The target was Bacteriocin-protection, YdeI or OmpD-Associated, from Bacillales, possibly a single domain of that protein.

Target sequence: MKFSRMVKLDDIYIIVGLKQQTVRKKSTASSQRVKDYIDDIPKIEEDLADVPKELAFYQSLTSGYKKDWARYVYSAKQEATREKRRQEMKEILSLGFKTKELYRQGK

Starting nanobody (VHH), numbered sequentially along the chain: QVQLQESGGGLVQAGGSLRLSCAASGSISGINLMGWYRQAPGKQRELVAVIADGATVYADSVKGRFTISRDNAKNTVYLQMDSLRPEDTAVYYCNAGRPPFRGPEYWGQGTQVTVSS

Modelled complex:
């Protein structure tokens, strides 16, 4: 029972019914983005090593926001796209916004 | 206008400890990031530690020996420096900012830390 790595939010383990077993596929189209990108958070922190103020701000975010940034960058498959998203992330964090969505709404 | 006042520097033998303080005053609304930098003679100023809302970032050279903390009620940031080494000798500067973090930021006058062997 990975009580600590399940979905998030509201349901830190509510989907307990993982049934589901627990884990699936990534497969898919069927919204199986249950992957929560927690394992990519350290990569984000490494990506921010050259901007320590933005790194500290990122580390102060809730787990949900940290995972959202990790998903934004690392769900991209091409390195060129990942690099664009890293630079965009640095810019948005430097402005003090917790998410890309908040940045778009507050600019 | 934000003013930062450092204190706590001095001469200490290797292995010893010092605690630096930096009090922020003036138009401090919105200051949500504070930190410490240092500059040794002949070197560029370098990050030591930064704190934002309790999250901390340290330079690799000081991890495990230095601890940054903040008292929000006093708008004061501290740097506890333990296991000091001669290579920690530098002028230590307090720094503060608010978003945008790449915009204007504020610096203290610096406090000298000298670690003798």

All structures and binding outcomes here were computed, not measured.

## Mutant 1: R98→K

The modeled complex suggested that R98→K loosened binding relative to the starting design, which remained the template. This CDR3 arginine had no steady contact with the target, yet the lysine mutant could not be docked with confidence. Contacts did not explain the loss, although arginine may have helped shape the loop.

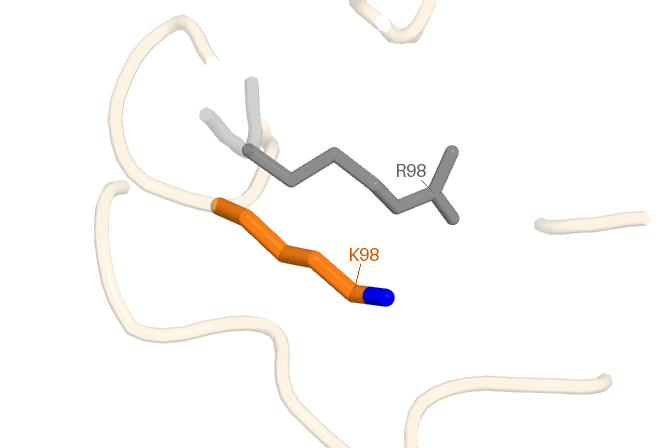
R98→K, with no target residue near enough to draw; close-ups show the old side chain in gray, the new one in orange and target residues in blue. Each close-up shows one of several predicted models, with close polar atoms joined by dashes; only those that persist from model to model count as bonds in the text.

## Mutant 2: V57→T + P99→Y

Against the template, V57→T + P99→Y was predicted to bind far more weakly and was dropped. In CDR2, V57 had packed against target L55 and A56, while P99 in CDR3 had rested on target L95 and G96. The mutant had no reliable pose. A hydroxyl on the nonpolar patch or a bulky ring against the target backbone could each have been responsible.

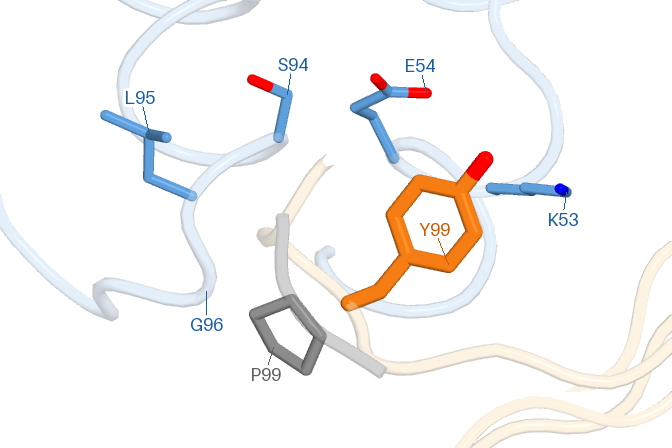
P99→Y, overlaid on the template's pose, with target K53, E54, S94, L95 and G96.

## Mutant 3: P99→A + F101→N

P99→A + F101→N was judged far better in predicted binding and became the template. A99 only grazed target S94, L95 and G96. N101 gave up the phenylalanine's packing on target K53 and F57 but kept its contact and backbone-to-backbone hydrogen bond with S94.

The binder shifted, bringing framework Y37 and CDR2 V50 against target K53, with Y37 also forming a hydrogen bond. Binder R102 lost its salt bridges to target E54 and E91 and its packing on S94. A slimmer CDR3 may have allowed a better overall fit, but neither mutation was tested alone.

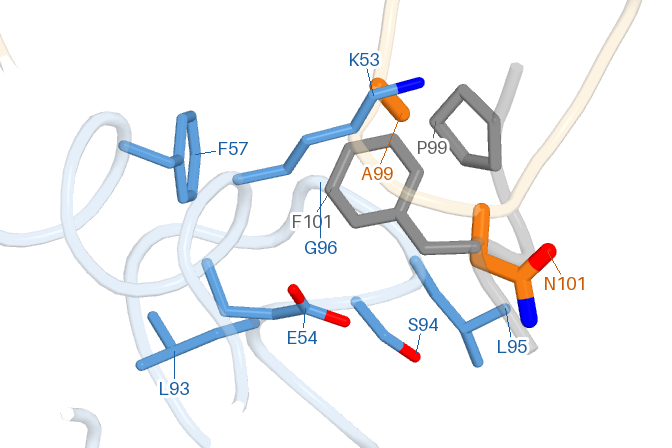
P99→A + F101→N, with target K53, E54, F57 and S94 to G96.

## Mutant 4: A52→V

Modeling suggested that A52→V tightened binding, and it was carried forward. The CDR2 alanine had reached only target A56, whereas valine also packed against F57 and S60. Its extra methyl groups probably filled space along this helix, outweighing the contact between binder V50 and target A56 that was lost as the pose adjusted.

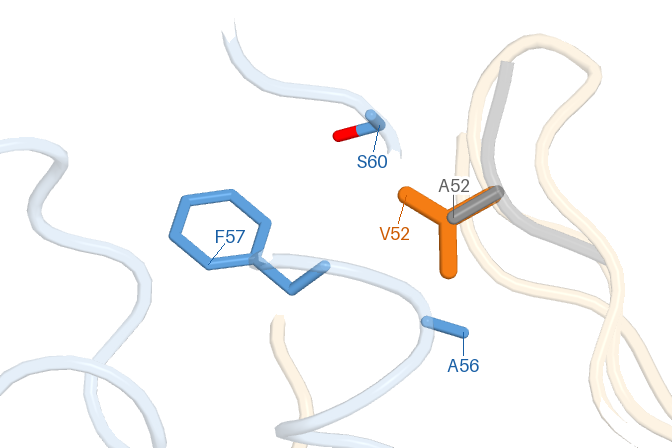
A52→V, with target A56, F57 and S60.

## Mutant 5: D53→E

D53→E and the template were predicted to bind about equally, so the aspartate stayed. Both acids merely brushed target S60 from the edge of CDR2. The pose moved, but the longer side chain found no new partner.

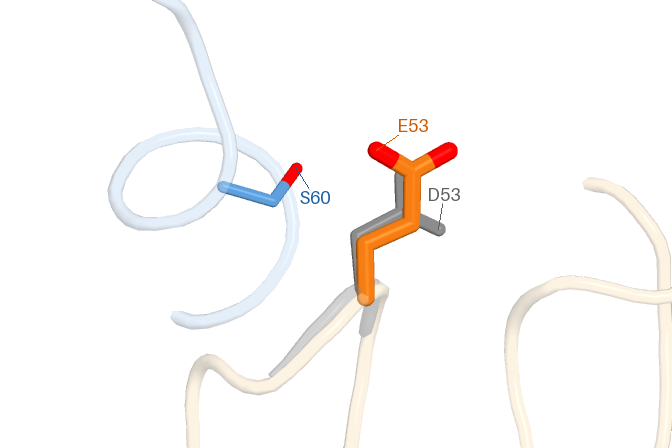
D53→E beside target S60, with the old binder overlaid on the new pose.

## Mutant 6: D53→Q

The computed binding of D53→Q was judged roughly equivalent to the template's, and it was not adopted. Glutamine also made only a glancing contact with target S60, while a shift restored binder V50's packing on target A56. Together with the glutamate result, this suggested that charge mattered little here.

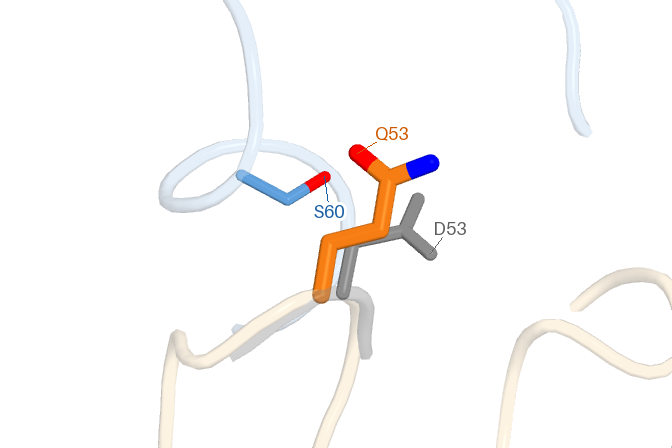
D53→Q beside target S60.

## Mutant 7: V50→I + N95→S

The model indicated that V50→I + N95→S loosened binding greatly, and the template was kept. Both binder residues had engaged target K53, V50 by packing and N95, at the base of CDR3, by a hydrogen bond. No dependable pose emerged. Isoleucine may have crowded the lysine, or serine may have been too short to reach it; the pair left this unresolved.

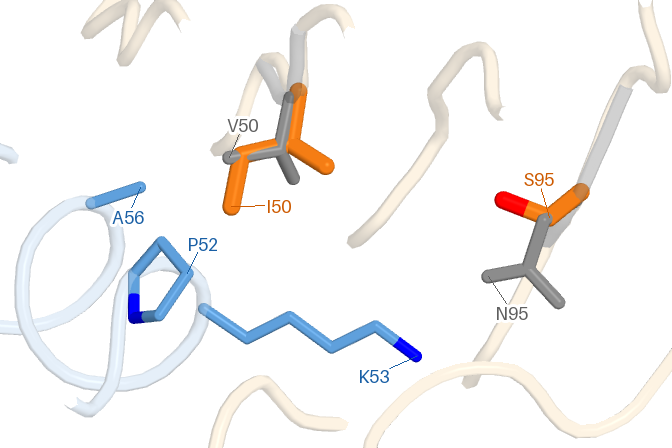
V50→I + N95→S, overlaid on the template's pose, with target P52, K53 and A56.

## Mutant 8: V52→D

V52→D was expected to bind far more weakly than the template and was discarded. The pose shifted, but aspartate touched the same target residues as valine: A56, F57 and S60. The likely cost was chemical, since a carboxylate pressed against this largely nonpolar patch would shed water without gaining a countercharge.

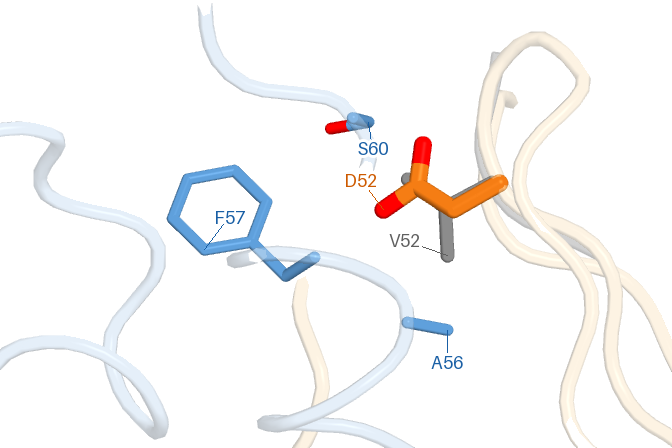
V52→D, with target A56, F57 and S60.

## Mutant 9: R102→D

Predicted binding was judged worse for R102→D, so the arginine was retained. From CDR3, it had hydrogen-bonded to the backbone of target L95 and packed against L95 and F97. In a shifted pose, aspartate kept only the L95 packing. Its negative charge may have been unwelcome near the target's backbone carbonyls and acidic E54 and E91.

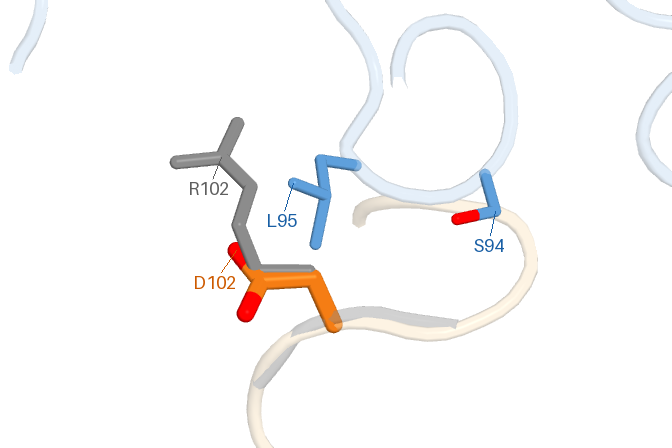
R102→D, with target S94 and L95 and the old binder overlaid on the new pose.

## Mutant 10: L33→D

The modeled complex pointed to much looser binding with L33→D, which was not kept. This CDR1 leucine had packed against target K53, but aspartate hardly reached it and formed no salt bridge. Leucine had probably been covering the lysine's hydrocarbon stem.

As the pose moved, binder D53 settled on target S60 and binder V52 left it. In CDR3, P100 lost target E54, and N101 lost its backbone hydrogen bond to target S94.

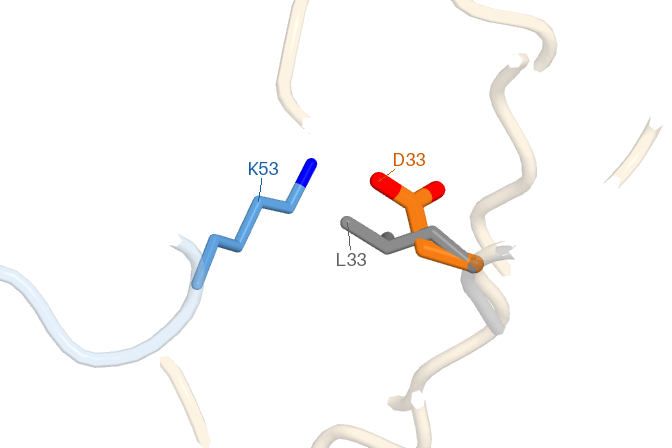
L33→D beside target K53.

## Mutant 11: P100→Y

Compared with the template, P100→Y was predicted to bind far more weakly and was set aside. The CDR3 proline had nestled against target K53, E54 and S94, and the tyrosine mutant gave no trustworthy pose. The large ring may not have fitted, or the loop may have needed proline's rigidity.

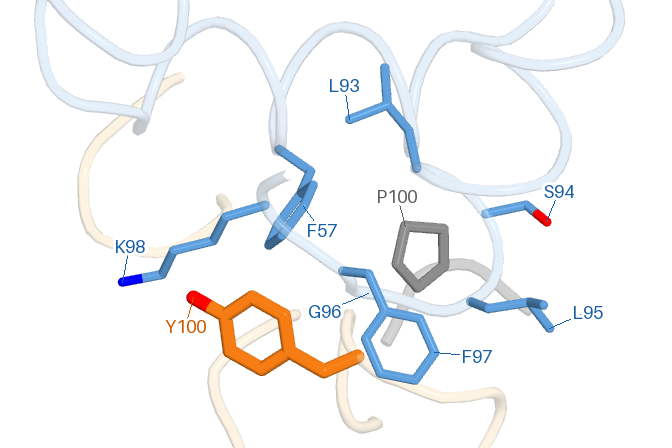
P100→Y, overlaid on the template's pose, with target F57 and L93 to K98.

## Mutant 12: P100→F + E105→D

P100→F + E105→D was judged far worse in computed binding, leaving the template unchanged. Again the model could not place the binder confidently. Another aromatic had replaced P100, and the CDR3 acid that formed a salt bridge with target K53 had been shortened. The tyrosine result suggested that phenylalanine alone could account for the loss, so the effect of D105 remained unknown.

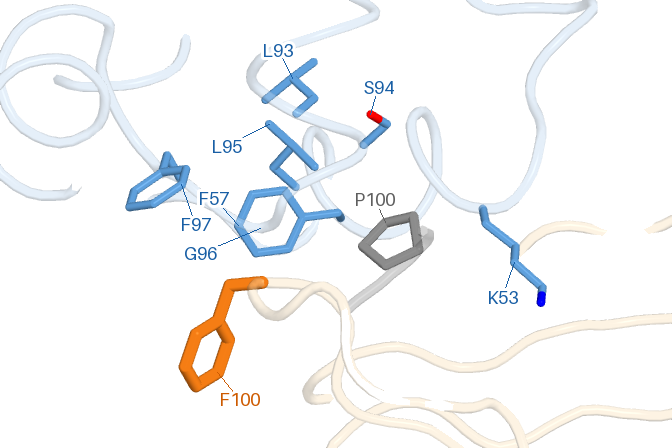
P100→F, overlaid on the template's pose, with target K53, F57 and L93 to F97.

## Mutant 13: N101→L

Modeling suggested that N101→L loosened binding sharply, and the asparagine stayed. Leucine preserved the packing and backbone hydrogen bond with target S94 and added contacts with K53 and E54. However, the pose shifted: binder A55 gained target A56, while Y37 and V50 lost their packing on target K53, and V52 lost target S60. Like the original phenylalanine, leucine may have reached K53 at the expense of a better fit elsewhere.

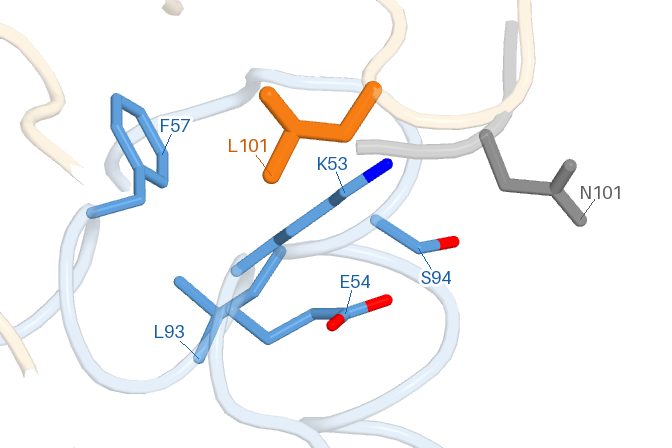
N101→L, with target K53, E54, F57, L93 and S94 and the old binder overlaid on the new pose.

## Mutant 14: N32→L

N32→L was predicted to bind more tightly and became the template. The CDR1 asparagine had made no lasting target contact, whereas leucine packed against target F57, a natural partner for a hydrophobic side chain. The accompanying shift brought binder A99 onto target L95 but separated binder V50 and N95 from target K53. The new nonpolar packing apparently outweighed those losses.

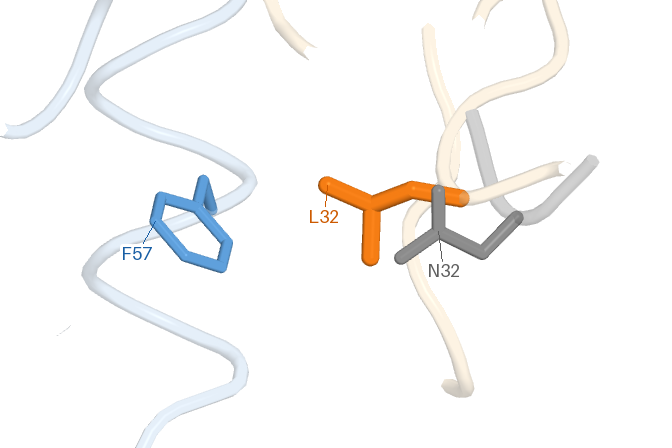
N32→L beside target F57.

## Mutant 15: A99→G

A99→G was judged worse than the template in predicted binding and was not carried forward. Alanine's methyl group had packed against target L95, while glycine only skimmed S94. The lost contact, perhaps with added flexibility in CDR3, was the likely cause.

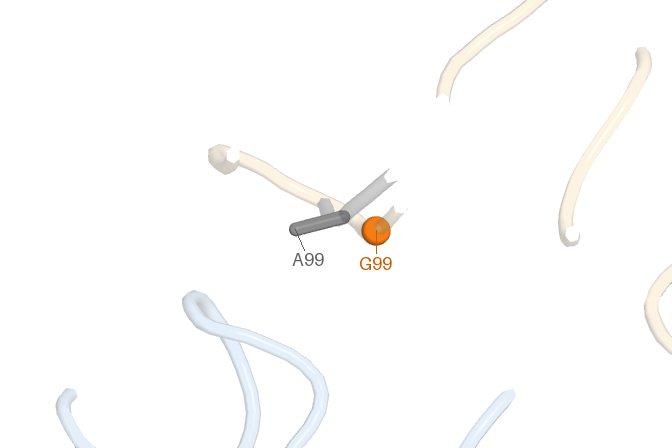
A99→G, with the old binder overlaid on the new pose and no target residue near enough to draw.

## Mutant 16: T56→S + R102→S

The modeled complex suggested that T56→S + R102→S left binding about the same, so the template stood. In CDR2, threonine and serine both just grazed target Q59. S102 kept the packing on target L95 but lost arginine's backbone hydrogen bond and F97 contact, while binder P100 gained target F57. Aspartate had lost the same contacts on an earlier template, so its penalty more likely came from charge, although compensation by T56→S could not be excluded.

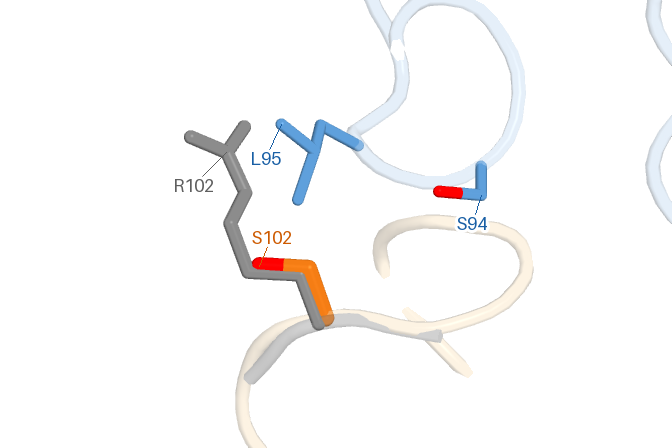
R102→S, with target S94 and L95 and the old binder overlaid on the new pose.

## What the predictions favored

The best design was mutant 14, carrying N32→L + A52→V + P99→A + F101→N. It had a confidently modeled interface and far better predicted binding than the start.

Final sequence: QVQLQESGGGLVQAGGSLRLSCAASGSISGILLMGWYRQAPGKQRELVAVIVDGATVYADSVKGRFTISRDNAKNTVYLQMDSLRPEDTAVYYCNAGRAPNRGPEYWGQGTQVTVSS

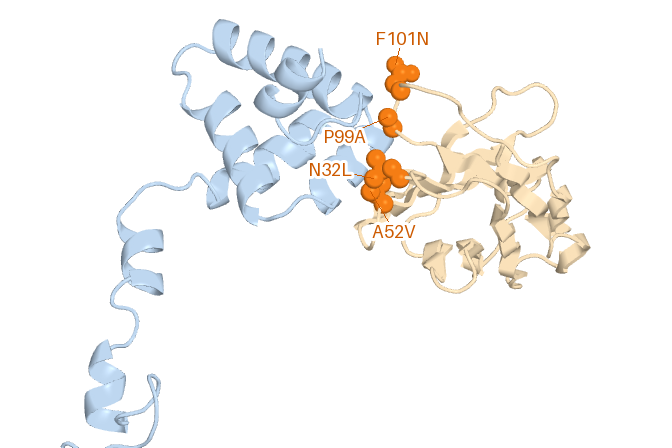
The final complex, with the target in pale blue, the binder in pale orange and side chains that differ from the start as orange spheres.

The predictions favored surrounding target K53 with complementary chemistry: nonpolar packing from binder L33 and P100, a hydrogen bond from Y37 and a salt bridge from E105. Along the target helix from P52 to S60, they favored aliphatic side chains, particularly binder L32 against F57 and V52 against A56, F57 and S60. Binder L47, A55 and V57 completed that surface, though none was varied alone.

Near target S94 and L95, the models preferred a compact CDR3, with alanine at binder position 99, proline at 100 and a small polar asparagine at 101, whose backbone bonded to S94. Binder position 53 tolerated other polar residues, and 56 and 102 accepted serine together.

The changes to avoid, by these predictions, were aspartate at binder positions 33, 52 or 102, glycine at 99, aromatics at 100, leucine at 101 and lysine at 98. The pairs V57→T + P99→Y and V50→I + N95→S were also strongly disfavored, without either loss being traced to one mutation.